Designing a minibinder against the endoribonuclease HigB

Our target was HigB, an RNA-cleaving bacterial toxin. The site was a largely helical surface, with a nonpolar patch bordered by charged and polar side chains, some of them on neighbouring loops.

The target sequence: MEVRLSDMELRFKSKGLKCLYDGEPGGVPSEMVGKLKKLLFALENAETLEQLRKFPGWKLHPLKGGSKDWWSLTVTGNWRLVFRYHEGTNTATGLDLIDYH

The starting binder, 93 residues long: MSKKLRKTIEEQVKAGFLSSKHADLIIEALDPAILSDPKEFRKATKDIKVKDPKAAEKLIKALMKDYDKEKNPKKKIILMRFVLKFQEILLNQ

Co-folded model of the target and the binder:
């Protein structure tokens, strides 16, 4: 069992993303593996979500709707890494890979 | 640490954008990989500064290039945390 020393706790909705985070990439499209690894690594090591705001092309922004604490990062094309962010505990939950139109 | 990252750090010290103290912090943190713990990293980097936004961007690019090539898990963590720290500094400038 590996103990992770991370600033941000990550909790996954997508089994494919969870497997990738654990080192098994087969559950996500192969062309997205590199970018997803980098996004997840940046998230888990972030002291605050704001640290990801200035990355070119990542386009961190909140999602509109009834819940204002959901966020989006661009993976490729219309694909997004989405998650709910809990500032008080520095935790990202519901991590999922979504195709936006 | 790559030669490109070391050269970037040295150039920024010479130009006055990065203090020798903060340059040494980056170098020492990556060489023995002693700052992988999040609390120790936050404590050690509390006052880290780069005076120029373009210098911060250049340092971020060099750190990220090293991150992309780095295979040591502890060094990858430290590299990403410095990237994130300098992005935060850039946001506040």
């Amino acid at each position: 069992m590996e103990v992770r020393l991370s600033d941000m706790e990550l909790r996954f909705k997508s089994k494919g993303l969870k497997c990738l985070y654990d080192g098994e990439p087969g559950g996500v499209p192969s062309e997205m593996v590199g970018k997803l690894k980098k996004l997840l690594f940046a998230l888990e090591n972030a002291e605050t979500l704001e640290q990801l705001r200035k990355f070119p092309g990542w386009k961190l922004h909140p999602l509109k709707g009834g819940s204002k604490d959901w966020w989006s990062l661009t993976v490729t094309g219309n694909w997004r890494l989405v998650f709910r962010y809990h500032e008080g505990t520095n935790t990202a939950t519901g991590l999922d890979l979504i195709d936006y139109h | 640490m790559s030669k490109k990252l070391r050269k970037t750090i040295e150039e920024q010290v010479k130009a006055g954008f990065l203090s020798s103290k903060h340059a040494d912090l980056i170098i020492e943190a990556l060489d023995p990989a002693i700052l992988s713990d999040p609390k120790e990293f936050r404590k050690a980097t509390k006052d880290i500064k780069v005076k120029d936004p373009k210098a911060a961007e250049k340092l971020i690019k060099a750190l990220m290039k090293d991150y992309d090539k780095e295979k040591n898990p502890k060094k990858k963590i430290i590299l990403m945390r410095f990237v994130l720290k300098f992005q935060e500094i850039l946001l506040n400038q």

Every structure and every gain or loss in binding was a computational prediction, and none was checked by experiment.

At the start, the binder's fifth helix lay across the patch, with Lys76, Ile77 and Met80 against target Phe41, and Val83, Leu84 and Gln87 against target Phe55. From the fourth helix, Tyr67 met target Lys38 and Phe41. Salt bridges joined binder Arg42 and Arg81 to target Asp7, binder Asp68 to target Lys38, and binder Lys85 to target Glu47. Each variant was made from, and compared with, the best design so far, which we'll call the working design.

1. We begin at the end of the binder's fifth helix, where L91A and N92K were predicted to strengthen binding. Leu91 had rested against target Glu50 and Lys54, and the smaller alanine kept only Lys54. Binder Asn92 had no lasting partner, while lysine there grazed target Glu50, and binder Leu84 gained contact with target Ala42. A positive charge near Glu50 may have helped, but neither substitution was tested alone. Both entered the working design.

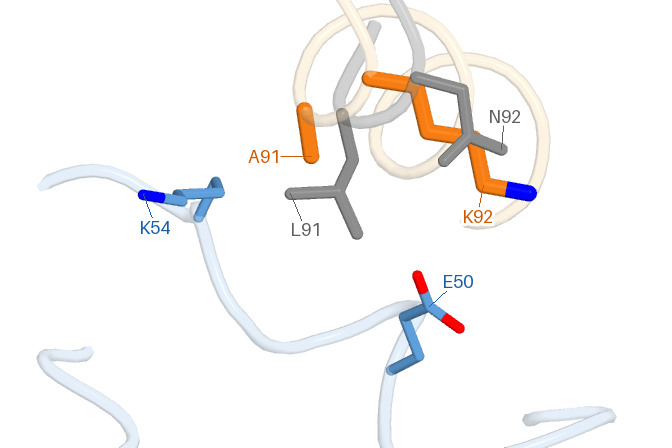
L91A and N92K beside target Glu50 and Lys54, with old side chains in gray, new ones in orange and target residues in blue. Each close-up shows one of several predicted models, with close polar atoms joined by dashes; the text goes by what most predictions agree on, which may be fewer bonds.

2. With R42E, in the binder's third helix, predicted affinity was far lower. The arginine had formed a salt bridge with target Asp7 and leaned against target Glu47; the variant could not be placed reliably on HigB. A glutamate between two acids probably turned attraction into repulsion. The working design kept Arg42.

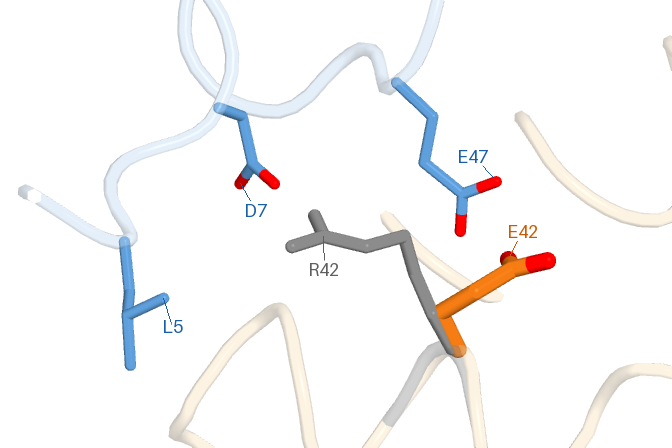
R42E, with the variant laid onto the earlier design's pose, near target Leu5, Asp7 and Glu47.

3. One turn earlier in that helix, P38V made the modelled interaction weaker. Proline had sat against target Leu5, whereas valine met target Asp7. Two salt bridges also disappeared, from binder Arg81 to target Asp7 and from binder Lys85 to target Glu47. The branched side chain may have shifted the fit enough to disturb those pairs, and proline stayed.

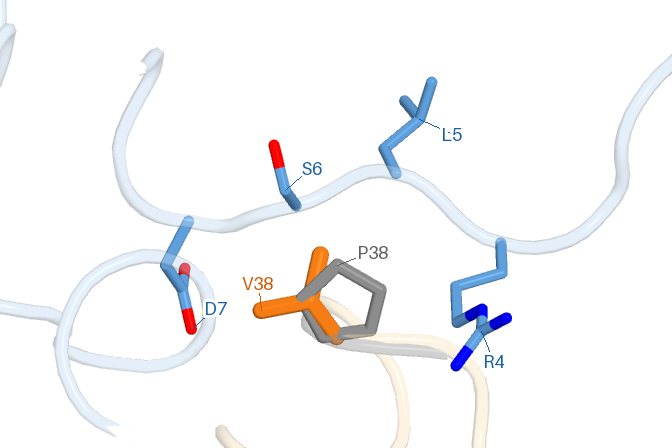
P38V beside target Arg4, Leu5, Ser6 and Asp7.

4. Three substitutions in the fifth helix, I77A, R81K and Q87E, were predicted to weaken binding greatly. Alanine kept only a trace of the isoleucine's contact with target Phe41, and binder Lys81 lay against that ring instead of pairing with target Asp7. Binder Glu87 still touched target Phe55 but added a salt bridge to target Lys38. Notice that this new bridge belonged to a different pose of the whole binder, so it was no simple addition to the old interface. The variant was dropped.

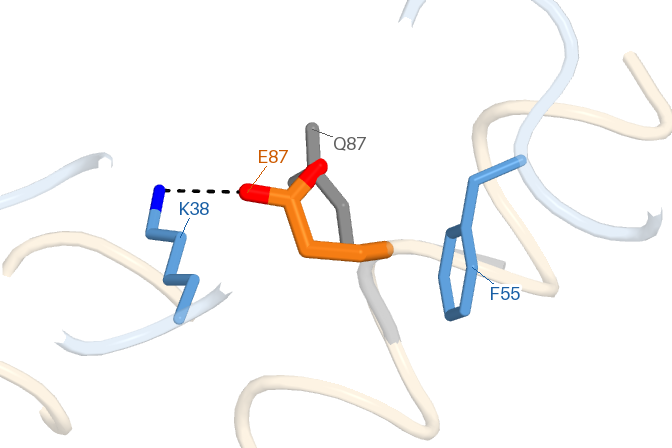
Q87E, with the old binder laid onto the new pose, near target Lys38 and Phe55.

5. When P38E was paired with E88W, the modelled interaction got much weaker. Binder Pro38 had contacted target Leu5, and binder Glu88, in the fifth helix, had hydrogen-bonded to target Gln51. No dependable arrangement emerged for the variant. An acid near target Asp7 or a bulky ring at Gln51 could have been responsible, and neither substitution was kept.

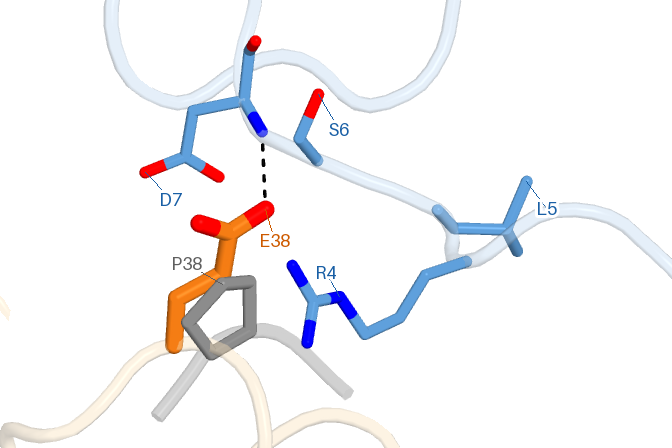
P38E with target Arg4, Leu5, Ser6 and Asp7.

6. Next came Y67M, Q87D and K92R, and predicted affinity was much lower. Binder Tyr67 had lain against target Lys38 and Phe41, binder Gln87 had met target Phe55, and binder Lys92 had brushed target Glu50. The new placement was too uncertain to interpret. Losing the aromatic ring, or putting a charge beside nonpolar Phe55, may have been costly. The working design was unchanged.

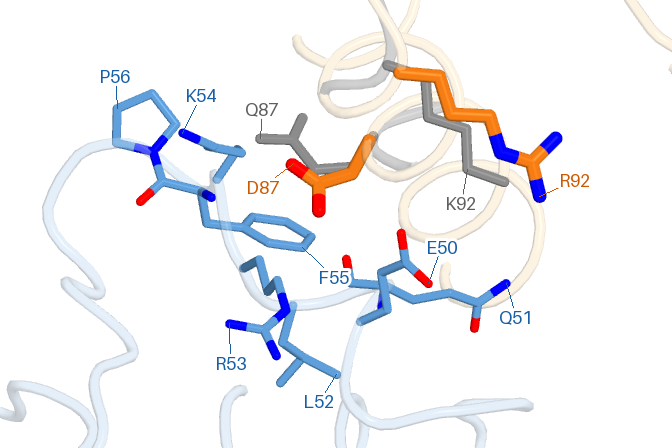
Q87D and K92R, laid onto the earlier design's pose, along target Glu50 through Pro56.

7. The combination of P38K, Y67M and E88Y was predicted to weaken binding sharply. The binder's new lysine formed a salt bridge with target Asp7, while binder Arg42 switched its bridge from Asp7 to target Glu47. Binder Met67 kept target Phe41 but lost target Lys38, and binder Tyr88 spread over target Thr48, Glu50 and Gln51 without the glutamate's hydrogen bond. The new contacts apparently did not repay those displaced, and the variant was set aside.

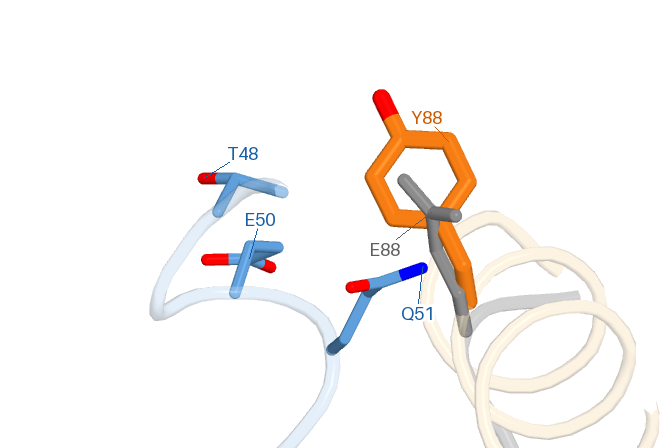
E88Y beside target Thr48, Glu50 and Gln51.

8. With I77M, R81K and E88D, the modelled interaction became far weaker. Binder Met77 still touched target Phe41, and binder Lys81 kept the bridge to target Asp7 while adding a hydrogen bond to target Asn45. Binder Asp88, one carbon shorter than glutamate, reached target Gln51 but no longer hydrogen-bonded to it. That loss may have mattered, though the contacts did not fully explain so large a drop. None of the three was adopted.

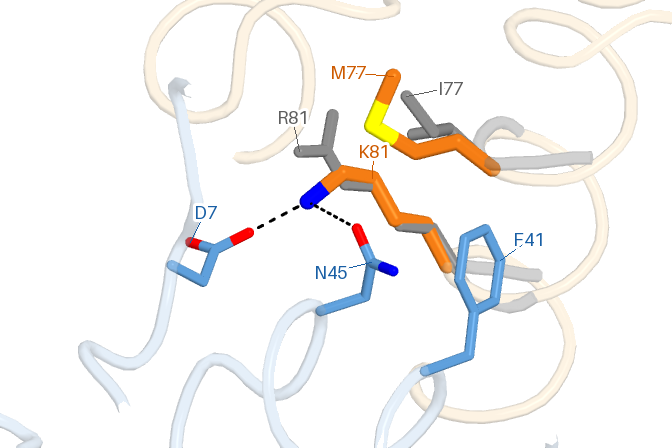
R81K and I77M with target Asp7, Phe41 and Asn45.

9. For Y67K together with I77A, predicted affinity fell steeply. Binder Tyr67 and Ile77 had approached target Phe41 from two different helices, and without them the binder found no convincing position. The likely cost was stripping nonpolar cover from that ring, perhaps compounded by placing a lysine near target Lys38. Both original residues stayed.

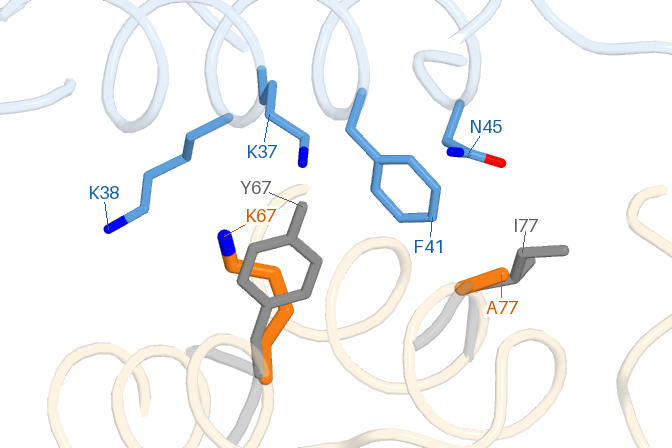
Y67K and I77A, laid onto the earlier design's pose, near target Lys37, Lys38, Phe41 and Asn45.

10. A variant carrying R42G, L84I and E88Y had a much lower predicted affinity. Its pose was unresolved, so we can only consider what was removed. Glycine could not supply the salt bridge to target Asp7, and the glutamate that bonded to target Gln51 was gone. Binder Leu84 had nestled among target Ala42, Asn45, Ala46, Gln51, Leu52 and Phe55, where isoleucine, branching closer to the backbone, may have fitted poorly. The variant went no further.

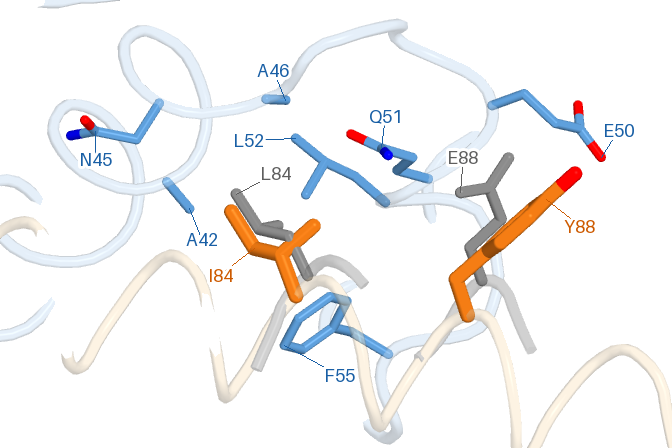
L84I and E88Y with target Ala42, Asn45, Ala46, Glu50, Gln51, Leu52 and Phe55.

11. On its own, Q87N made the modelled interaction stronger. Glutamine had rested on target Phe55; asparagine kept that contact and added hydrogen bonds to the backbone of target Gln51 and Arg53. Binder Met64 also gained contact with target Trp58. The shorter side chain seems to have set its amide at a suitable distance from the backbone. An amide can donate hydrogen bonds, which the acids tried here earlier ordinarily cannot. Asn87 joined the working design.

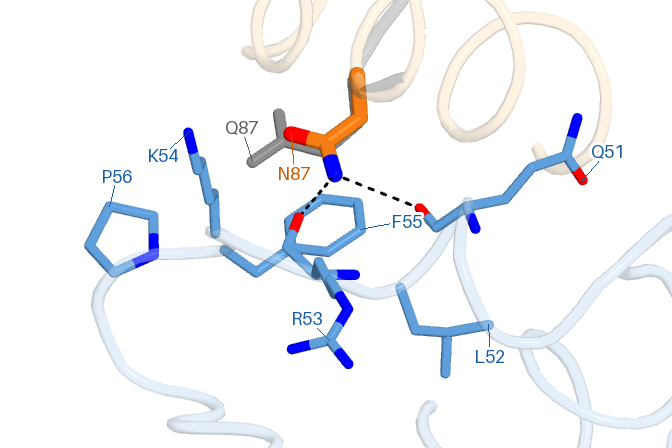
Q87N beside target Gln51 through Pro56.

12. Taken together, P32K, P73E and R81K gave a higher predicted affinity. Position 32, in the binder's second helix, had no stable target contact before or after. Binder Glu73, early in the fifth helix, lightly touched target Arg4 and Phe41, where proline had no regular partner. In the working design, binder Arg81 had come to hydrogen-bond with target Asn45 and the backbone of target Leu5; lysine restored the salt bridge to target Asp7. That may have helped, but R81K also appeared in two much poorer variants and was never isolated. All three substitutions were carried forward.

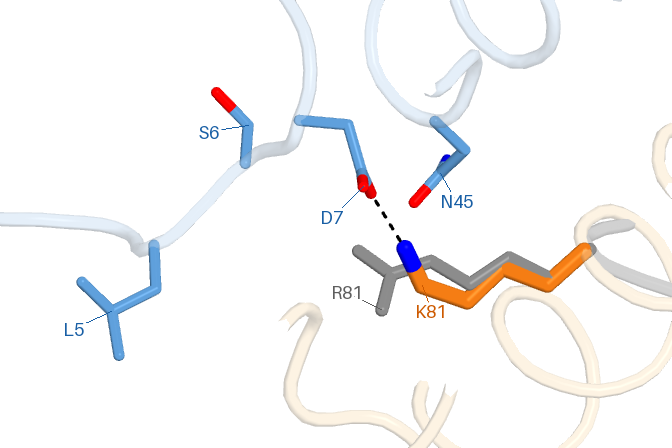
R81K with target Leu5, Ser6, Asp7 and Asn45.

13. In a binder loop, D37N left predicted affinity about the same. Aspartate and asparagine both just skimmed target Leu5, which suggests that the charge mattered little at this edge. The working design retained Asp37.

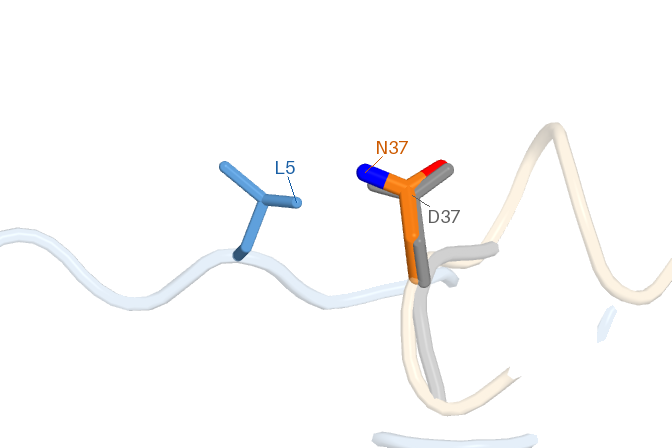
D37N next to target Leu5.

14. The pair K81A and N87Y was predicted to weaken binding severely. Binder Lys81 had bridged to target Asp7, and binder Asn87 had bonded to the backbone of target Gln51 while touching target Phe55. The variant had no trustworthy pose. Alanine could not form the bridge, and tyrosine was probably too large for the asparagine's niche, but their effects could not be separated. Neither was kept.

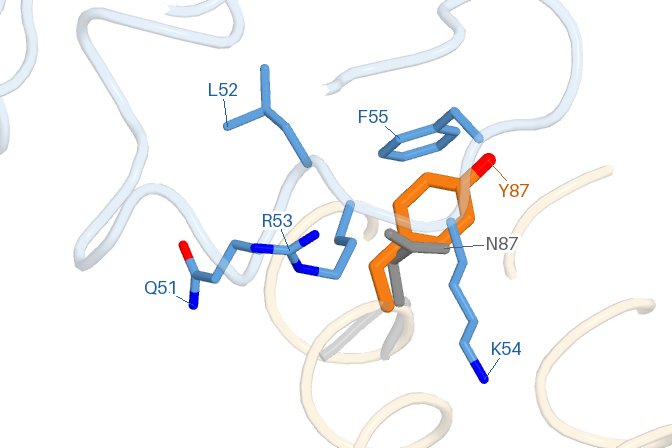
N87Y, laid onto the earlier design's pose, beside target Gln51 through Phe55.

15. After D37E, E73H and L84V, the modelled interaction was far weaker. Binder Asp37 and Glu73 had made only glancing contacts, whereas binder Leu84 had filled the hollow beside target Leu52 and Phe55. Shortening it to valine was the likeliest cause, although three simultaneous changes and an unsettled pose left that unproven. The working design stood.

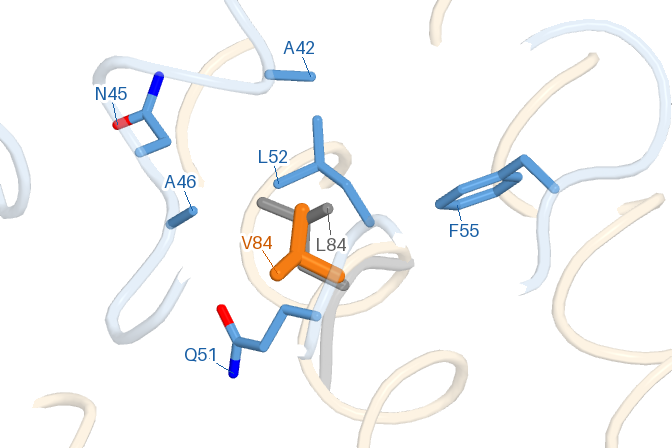
L84V, laid onto the earlier design's pose, among target Ala42, Asn45, Ala46, Gln51, Leu52 and Phe55.

16. Along the fifth helix, M80V, E88M and A91L lowered predicted affinity. Valine kept the methionine's contacts with target Phe41 and Ala42 and added Asn45. Leucine reached target Glu50, Arg53 and Lys54, where alanine had only grazed Lys54. However, binder Met88 lacked the hydrogen bond to target Gln51, binder Met64 left target Lys38 and Trp58 for Phe55, and binder Leu84 lost target Ala42. These losses may have outweighed the added packing, and the variant was not kept.

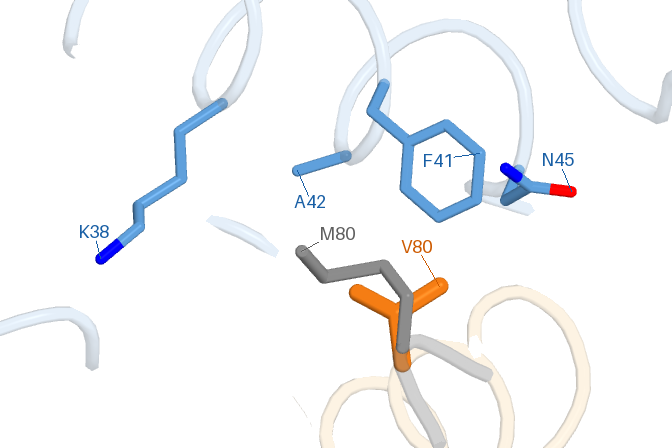
M80V with target Lys38, Phe41, Ala42 and Asn45.

The best design overall was therefore variant 12, carrying P32K, P73E, R81K, Q87N, L91A and N92K. Its interface was modelled with confidence, and its predicted affinity was far higher than that of the starting binder.

The final sequence: MSKKLRKTIEEQVKAGFLSSKHADLIIEALDKAILSDPKEFRKATKDIKVKDPKAAEKLIKALMKDYDKEKNEKKKIILMKFVLKFNEILAKQ

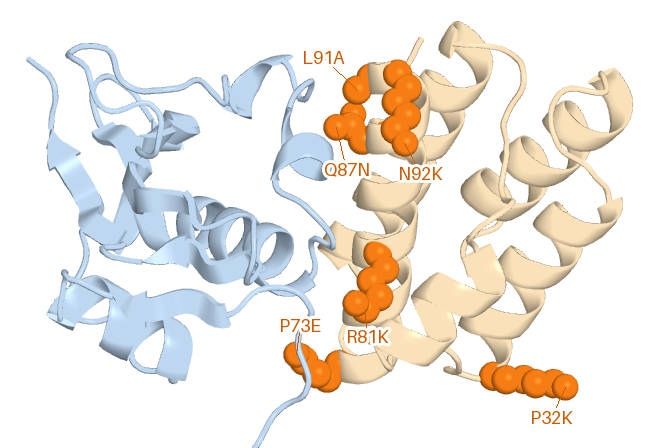
The whole final complex, with the target in pale blue, the binder in pale orange and side chains that differ from the start as orange spheres.

So what did HigB want from a binder? The predictions favored a nonpolar centre, with binder Leu84 in the hollow by target Leu52, binder Val83 on target Phe55, and binder Tyr67, Ile77 and Met80 around target Phe41. Facing target Asp7, they favored positive charge from binder Arg42 and Lys81, with binder Pro38 lying against the same loop. At target Gln51, they favored a short amide at binder position 87 to bond with the backbone, alongside a hydrogen-bonding glutamate at 88. Every variant replacing that glutamate fared worse, despite its acidic neighbours on the target, though each carried other changes. The salt bridges from binder Asp68 and Lys85 were present in the best design, but those positions were never varied.

The clearest things to avoid were an acid at binder position 42 and valine at 38, each tested alone. Combined substitutions argued more tentatively against reshaping binder Leu84, removing cover from target Phe41, or putting an acid or a large ring at binder position 87. Overall, the predictions favored an intact nonpolar centre with well-placed polar partners over extra bulk at the rim.